The target is the sulfur carrier protein ThiS from Rhodobacterales.

Target sequence: MTIVIELPATLRPYASGESRVALDGQDSFGEALDALVTRHPRLRKRLLTSSGAIYDFVGVFLNDRRLARDDMPDLTLADGDVVSFVPAMAGG

Starting binder sequence: PTARERLAEAVRILRDPIRRAVEAGEPGKDRKGWIVLQDAAKAIEDGKGSDEQVLVVVSYLVNEAEERGLLSPEALARARELVREASEEIAQ

A model of the two together, with the target as the first chain:
């Protein structure tokens, strides 16, 4: 099962310049997020608080549908899903 | 009024123009960006974020609204005055 993480221009420097990161073998959003920041550790400080929660001012979309924060950790992903991270502003 | 109260009032000025921009926008990256800005405005009205963080986000929102012509000159001047006053209070 393959899913794709889509990153905007403001985040690409923290993922070695990649706009899309393909991830295999993750069944949930939480697992996919962990795999993403393991592959690209610099994304962690741009997306996550110290407790591991996604920052309030970062939008998360699954196949162009905005996700509520309470749904995210255990949300089941399907093959071909596209997850997008969109911060409210340029990085600070 | 406090800095946070001034910033919340600036968000109230921006709320409907941002909503209308989201509703009128085409699908794509710009649309997701406006949705995230709308969510940020809502979070600020709900008391989320530190005063410093909110100042940065609201300043960005005002600049984006000006750039896209979403506010009357009077509304823009008021929003900028509120941001300036809040900034001065936070800086002391």

All structures and binding effects described here are predicted by computation; none is measured.

## Variant 1: positions 36 and 60

The binder takes arginine in place of Val36, which rests on the target's Gly59, Phe61, Val86 and Ala88, and lysine in place of Tyr60, which touches target Met89. Next to the starting design, our first template, this variant is predicted to bind worse. No reliable complex emerges, perhaps because both mutations put charge against nonpolar surface. The template stays.

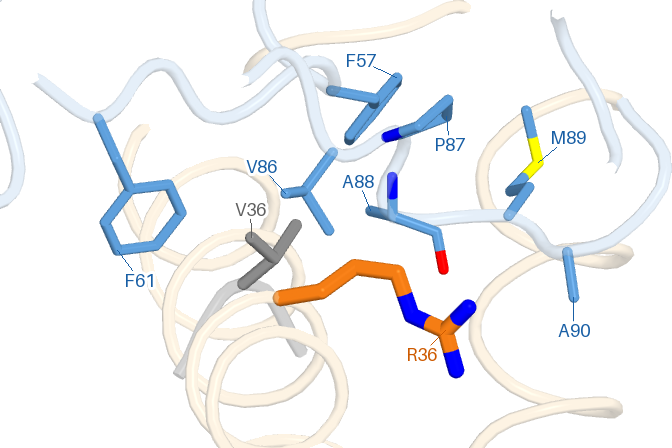
Arginine in place of Val36 near target Phe61, Val86 and Ala88, with the old side chain gray, the new one orange and target residues blue. Dashes in these pictures mark polar contacts in a single prediction; a bond that most other predictions lack is treated as absent in the text.

## Variant 2: positions 35, 53 and 63

Threonine goes in place of Ile35, arginine in place of Gln53 and aspartate in place of Asn63. Ile35 lies against target Phe61 and Arg66, Gln53 meets target Phe57, and Asn63 has no lasting contact. Our model suggests that these mutations greatly enhance recognition, and all three enter the template.

The binder shifts on the target. Thr35 keeps Phe61, Asp63 grazes target Ala9, and Arg53 stretches across target Phe57, Met89 and Gly92. Binder Lys32 trades its salt bridge with target Asp64 for one with Glu6, while binder Val36 leaves target Gly59 and Val86. Arginine's long reach may favor this arrangement, but no mutation can be credited alone.

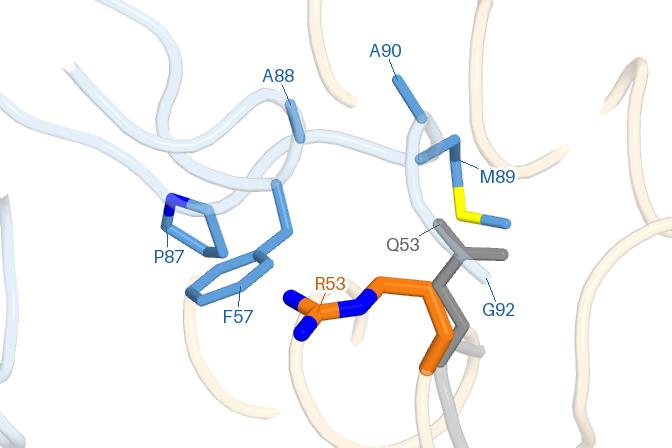
Arginine in place of Gln53 near target Phe57, Met89 and Gly92, with the old binder laid onto the new pose.

## Variant 3: positions 27, 48 and 54

Arginine appears in place of both Pro27 and Lys48, loop residues off the interface, and isoleucine in place of Val54, which touches target Met89. What this produces is essentially unaltered predicted binding, so the template stays. Ile54 keeps the nonpolar contact and neither new arginine engages the target. Binder Arg53 gains a hydrogen bond to the backbone of target Ala88, without evident benefit.

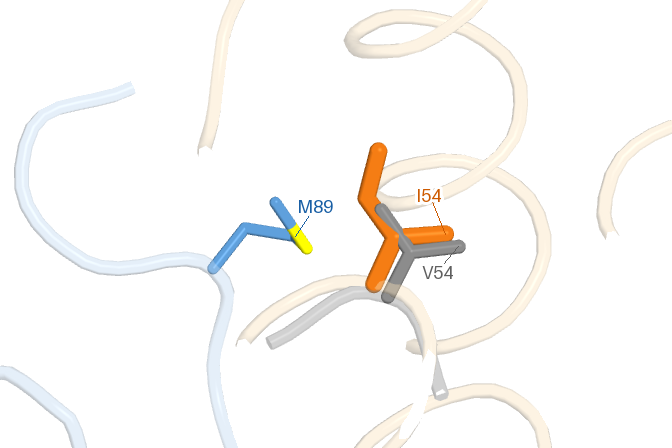
Isoleucine in place of Val54 beside target Met89.

## Variant 4: positions 32, 54 and 91

This variant has arginine in place of Lys32, isoleucine in place of Val54 and serine in place of Ala91. Lys32 pairs with target Glu6 and lies on Phe61 and Ser84; Val54 meets target Met89; Ala91 makes no contact. The binder now binds less readily in the model, and the mutations are dropped. Arg32 keeps the salt bridge, adding target Val86 and a hydrogen bond to Ser84, and Ile54 keeps Met89, so the contacts do not explain the loss.

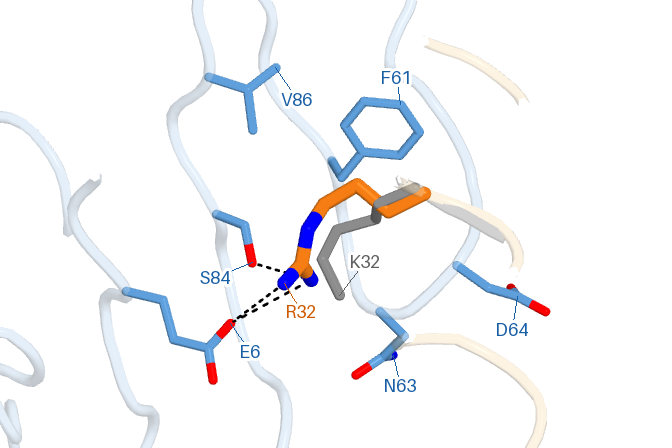
Arginine in place of Lys32 near target Glu6, Phe61, Ser84 and Val86.

## Variant 5: positions 53 and 60

Isoleucine goes in place of Arg53, which spans target Phe57, Met89 and Gly92, and methionine in place of Tyr60, which in this template covers target Pro8, Val86 and Pro87. Binding drops sharply, per the model, and the template stays. The binder finds no dependable placement. Hydrophobicity alone probably replaces neither arginine's reach nor a flat ring against prolines.

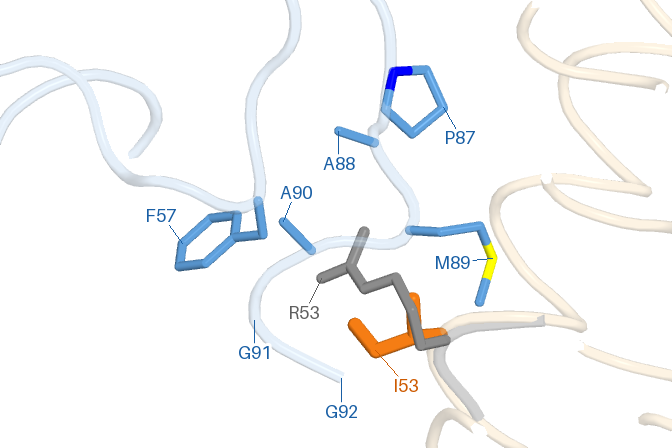
Isoleucine in place of Arg53 near target Phe57, Met89 and Gly92, with the variant laid onto the template's pose.

## Variant 6: positions 53, 60 and 64

The mutations are serine in place of Arg53, tryptophan in place of Tyr60 and aspartate in place of Glu64. The first two sites cover the target's Phe57–Met89 and Pro8–Pro87 patches, and Glu64 forms a salt bridge with target Arg12. Predicted affinity goes far down, and nothing is kept. Trp60 retains tyrosine's partners, but Ser53 only brushes Met89 and binder Asp64 loses Arg12. The shortened side chains are plausible causes, though tryptophan's bulk may also matter.

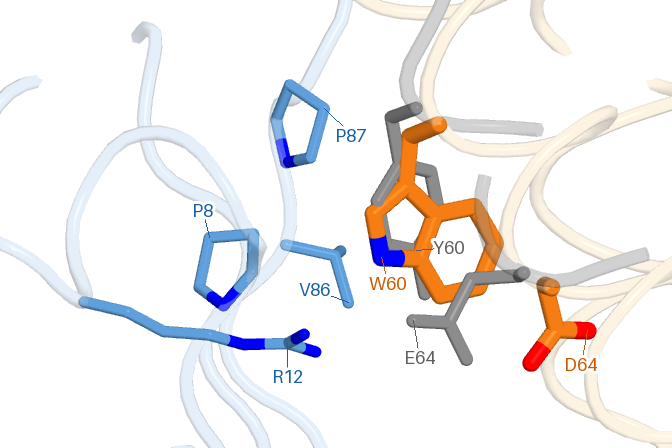
Tryptophan in place of Tyr60 and aspartate in place of Glu64, near target Pro8, Arg12 and Pro87.

## Variant 7: positions 56, 63 and 67

Here isoleucine is in place of Val56, glycine in place of Asp63 and aspartate in place of Glu67. The old residues respectively touch target Pro87, graze Ala9 and pair with Arg12. Next to the template, which stays, this variant is predicted to bind much worse. Ile56 keeps Pro87, but Gly63 and Asp67 lose contact. Aspartate seems too short to reach Arg12, and glycine may loosen the helix.

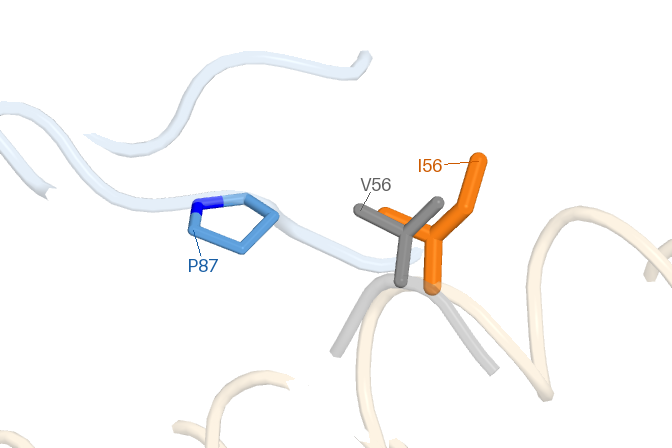
Isoleucine in place of Val56 beside target Pro87.

## Variant 8: positions 32, 60 and 67

The binder takes leucine in place of Lys32, alanine in place of Tyr60 and tyrosine in place of Glu67. Lys32 and Glu67 pair with target Glu6 and Arg12, and Tyr60 covers target Pro8, Val86 and Pro87. Our model suggests that this severely hinders recognition, so the template stays. No credible complex forms, probably because charge pairing and ring packing disappear together.

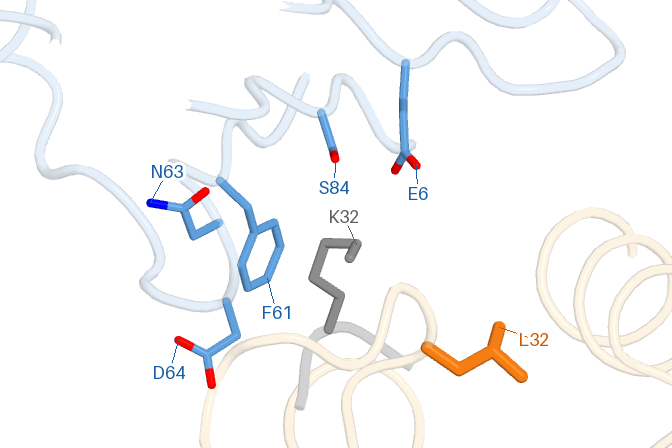
Leucine in place of Lys32 near target Glu6, Phe61 and Ser84, with the variant laid onto the template's pose.

## Variant 9: positions 29 and 32

Tyrosine goes in place of Lys29, which skims target Asp64, and glutamate in place of Lys32, the partner of target Glu6. The result is far weaker predicted binding, and both are dropped. The binder's placement becomes uncertain. Glu32 would face another acid, making repulsion a likely contributor.

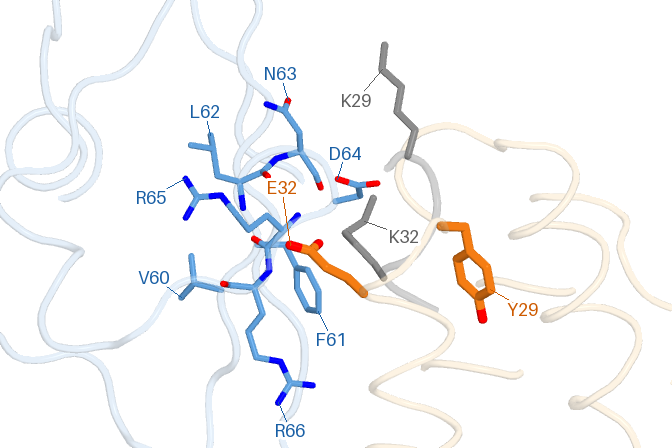
Glutamate in place of Lys32 and tyrosine in place of Lys29 near target Phe61, Asp64 and Arg66, with the variant laid onto the template's pose.

## Variant 10: positions 57 and 67

This variant has threonine in place of Val57, which nestles against target Pro87 and Met89, and glutamine in place of Glu67, which pairs with target Arg12. The modelled binder now binds much less readily, and the template stays. Thr57 hardly meets its partners, and Gln67 offers Arg12 only a hydrogen bond. Both mutations roughly preserve shape, suggesting that nonpolar character at 57, charge at 67, or both, matter.

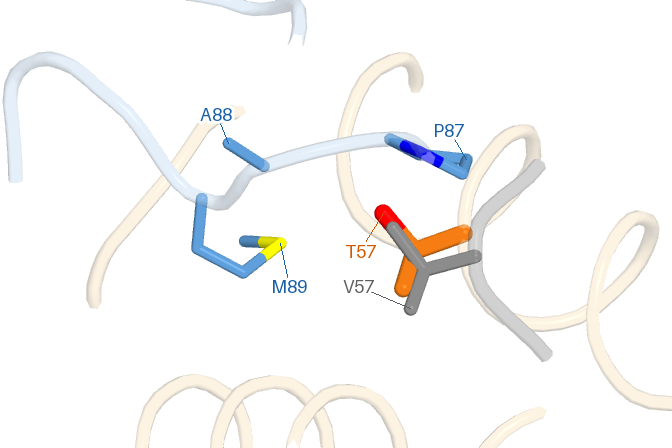
Threonine in place of Val57 beside target Pro87, Ala88 and Met89.

## Variant 11: positions 53 and 57

Aspartate goes in place of Arg53 and alanine in place of Val57. Both old residues touch target Met89, with Arg53 also on target Phe57 and Gly92, and Val57 on Pro87. Binding drops, per the model, and neither is kept. Asp53 only grazes target Met89 and Ala90, Ala57 makes slight contact, and binder Val54 loses Met89. The smaller side chains probably leave this patch underpacked.

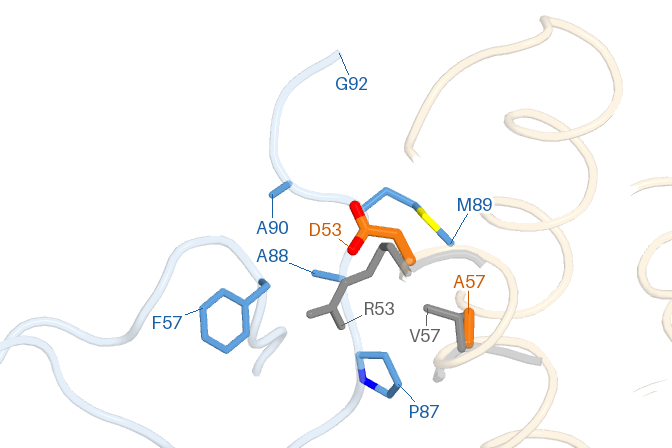
Aspartate in place of Arg53 and alanine in place of Val57, near target Phe57, Pro87 and Met89.

## Variant 12: positions 35, 49 and 56

The mutations are serine in place of Thr35, histidine in place of Gly49 and arginine in place of Val56. The old residues respectively touch target Phe61, skim Met89 and rest on Pro87. Predicted affinity goes down, so the template stays. Ser35 adds a hydrogen bond to target Arg66 and His49 settles on Met89, but Arg56 scarcely touches Pro87 and binder Val54 loses Met89. The lost packing may outweigh the gains.

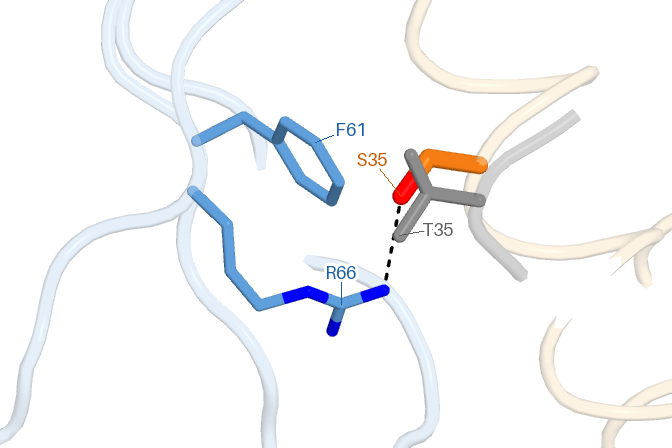
Serine in place of Thr35 beside target Phe61 and Arg66.

## Variant 13: positions 28 and 64

Arginine goes in place of Gly28, a loop residue without target contact, and aspartate in place of Glu64, which pairs with target Arg12. Next to the template, this variant is predicted to bind about equally well and is not adopted. Neither new residue holds a contact. The salt bridge from position 64 thus looks dispensable, which points to positions 53 and 60 as the trouble in variant 6.

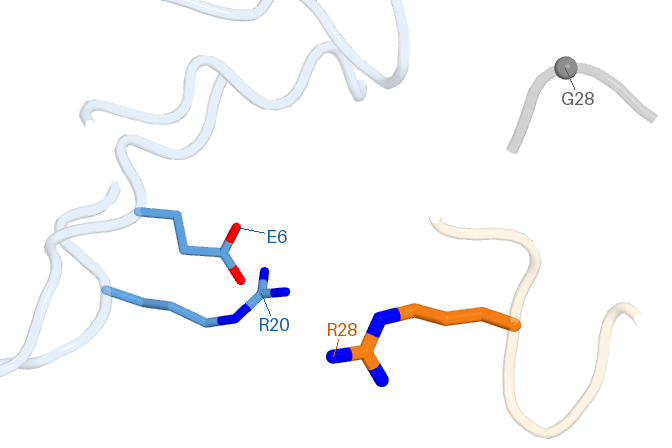
Arginine in place of Gly28 with target Glu6 and Arg20, the old binder laid onto the new pose.

## Variant 14: positions 39 and 60

The binder takes lysine in place of Asp39, which pairs with target Arg66 and touches Met89, and phenylalanine in place of Tyr60, on target Pro8, Val86 and Pro87. Our model suggests that this strongly hinders recognition, and the template stays. No trustworthy complex results. Lys39 probably repels Arg66, though the cost of losing tyrosine's hydroxyl cannot be separated out.

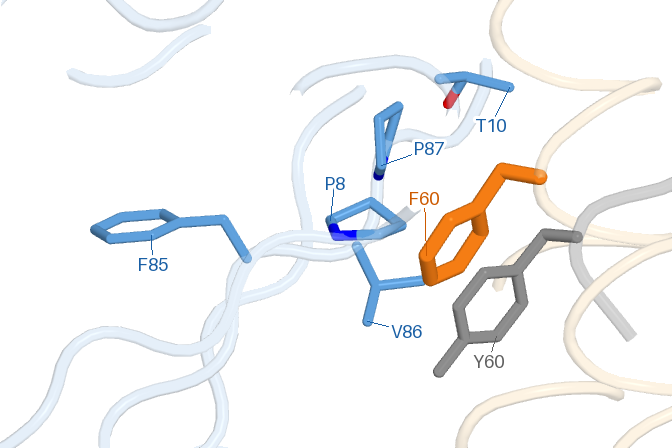
Phenylalanine in place of Tyr60 near target Pro8, Val86 and Pro87.

## Variant 15: positions 39 and 60 again

Now glutamate is in place of Asp39, the partner of target Arg66, and histidine in place of Tyr60, on the target's proline patch. This produces much weaker predicted binding, and both are dropped. Glu39 keeps the salt bridge but loses target Met89; His60 keeps target Val86 and Pro87 but loses Pro8. Preserving charge and a ring is apparently insufficient without the same fit.

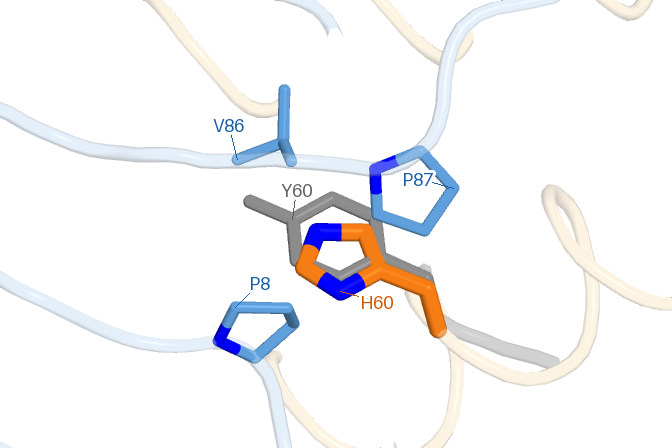
Histidine in place of Tyr60 near target Pro8, Val86 and Pro87.

## Variant 16: positions 29 and 49

Tryptophan goes in place of Lys29 and tyrosine in place of Gly49, loop residues that lightly touch target Asp64 and Met89, respectively. The binder is now predicted to bind far less readily, so the template stays. Trp29 finds no partner. Tyr49 lies on target Met89, Ala90 and Gly92, while binder Arg53 loses target Phe57. The new ring may crowd the arginine, or the loop may need glycine's flexibility.

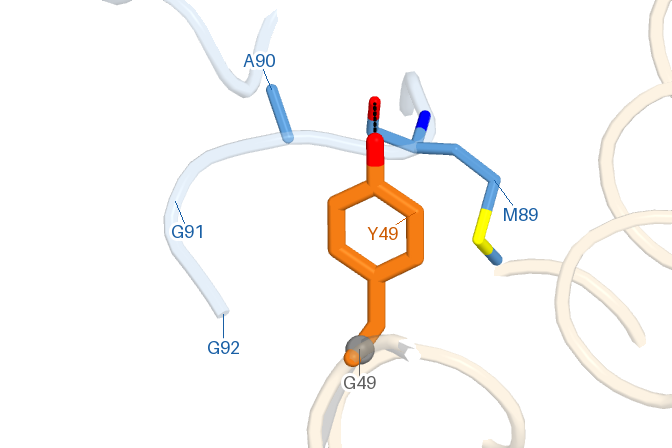
Tyrosine in place of Gly49 beside target Met89, Ala90 and Gly92.

## Variant 17: positions 36, 53 and 57

This variant has glutamate in place of Val36, methionine in place of Arg53 and arginine in place of Val57. Val36 touches target Phe61, while the other two cover target Met89 and its surroundings. Binding drops steeply, per the model, and nothing is kept. The complex is poorly defined, plausibly because charges replace valines on nonpolar surface.

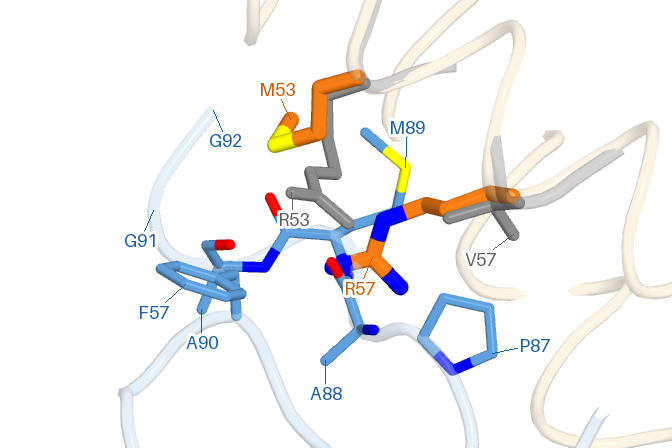
Methionine in place of Arg53 and arginine in place of Val57 near target Phe57, Pro87 and Met89, with the variant laid onto the template's pose.

## Variant 18: positions 29, 32 and 50

Isoleucine goes in place of Lys29, tyrosine in place of Lys32 and alanine in place of Ser50. Lys32 pairs with target Glu6, while Lys29 and Ser50 only brush target Asp64 and Gly92. Predicted affinity goes far down, and the template stays. Here too no reliable placement emerges, as in every variant that removes the positive charge at 32, although each carries other mutations.

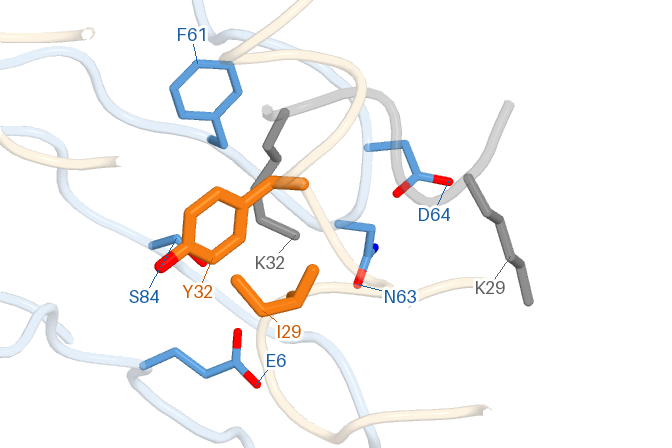
Tyrosine in place of Lys32 and isoleucine in place of Lys29, near target Glu6, Phe61 and Asp64.

## Variant 19: positions 54 and 56

The binder takes isoleucine in place of Val54, on target Met89, and glutamate in place of Val56, on target Pro87. Next to the template, this variant is predicted to bind better, and both mutations are adopted. Each new residue keeps its partner, and binder Arg53 gains hydrogen bonds to the backbone of target Phe57 and Ala88. Glu56, about one helical turn from Arg53, may help orient it. Ile54 brings no gain in variants 3 and 4, which hints at glutamate or the combination, but neither is tested alone.

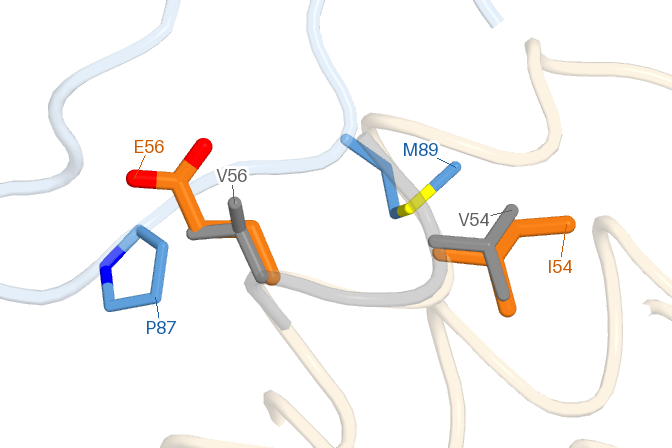
Isoleucine in place of Val54 and glutamate in place of Val56, beside target Pro87 and Met89.

## What the predictions favor

Variant 19 is the best design overall, with a confidently modelled interface and far better predicted binding than the start. It carries the mutations to Thr35, Arg53, Ile54, Glu56 and Asp63.

Final binder sequence: PTARERLAEAVRILRDPIRRAVEAGEPGKDRKGWTVLQDAAKAIEDGKGSDERILEVVSYLVDEAEERGLLSPEALARARELVREASEEIAQ

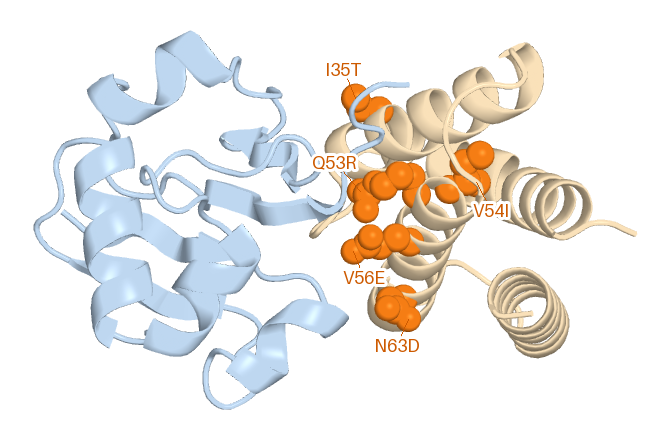
The final complex, target pale blue and binder pale orange, with side chains that differ from the start as orange spheres.

The predictions favor a binder that covers the target's nonpolar surface closely: tyrosine at binder position 60 over Pro8, Val86 and Pro87, valine at 57 and a branched hydrophobic residue at 54 against Met89, and Thr35 and Val36 against Phe61. Arginine at 53 supplies both reach and hydrogen bonds to the target backbone, and glutamate at 56 can still pack against target Pro87.

Around this core they favor complementary charges: binder Lys32 for target Glu6, binder Asp39 for target Arg66, and binder Glu67 for target Arg12. Binder Glu64 also reaches Arg12 but appears less important.

They disfavor removing or reversing the charges at 32, 39 and 67, replacing Arg53 or Tyr60, putting charged residues at 36 or small or polar ones at 57, and adding bulk at loop positions 29 and 49. Because every variant combines mutations, these preferences are inferences, and extra contacts alone do not guarantee better predicted binding.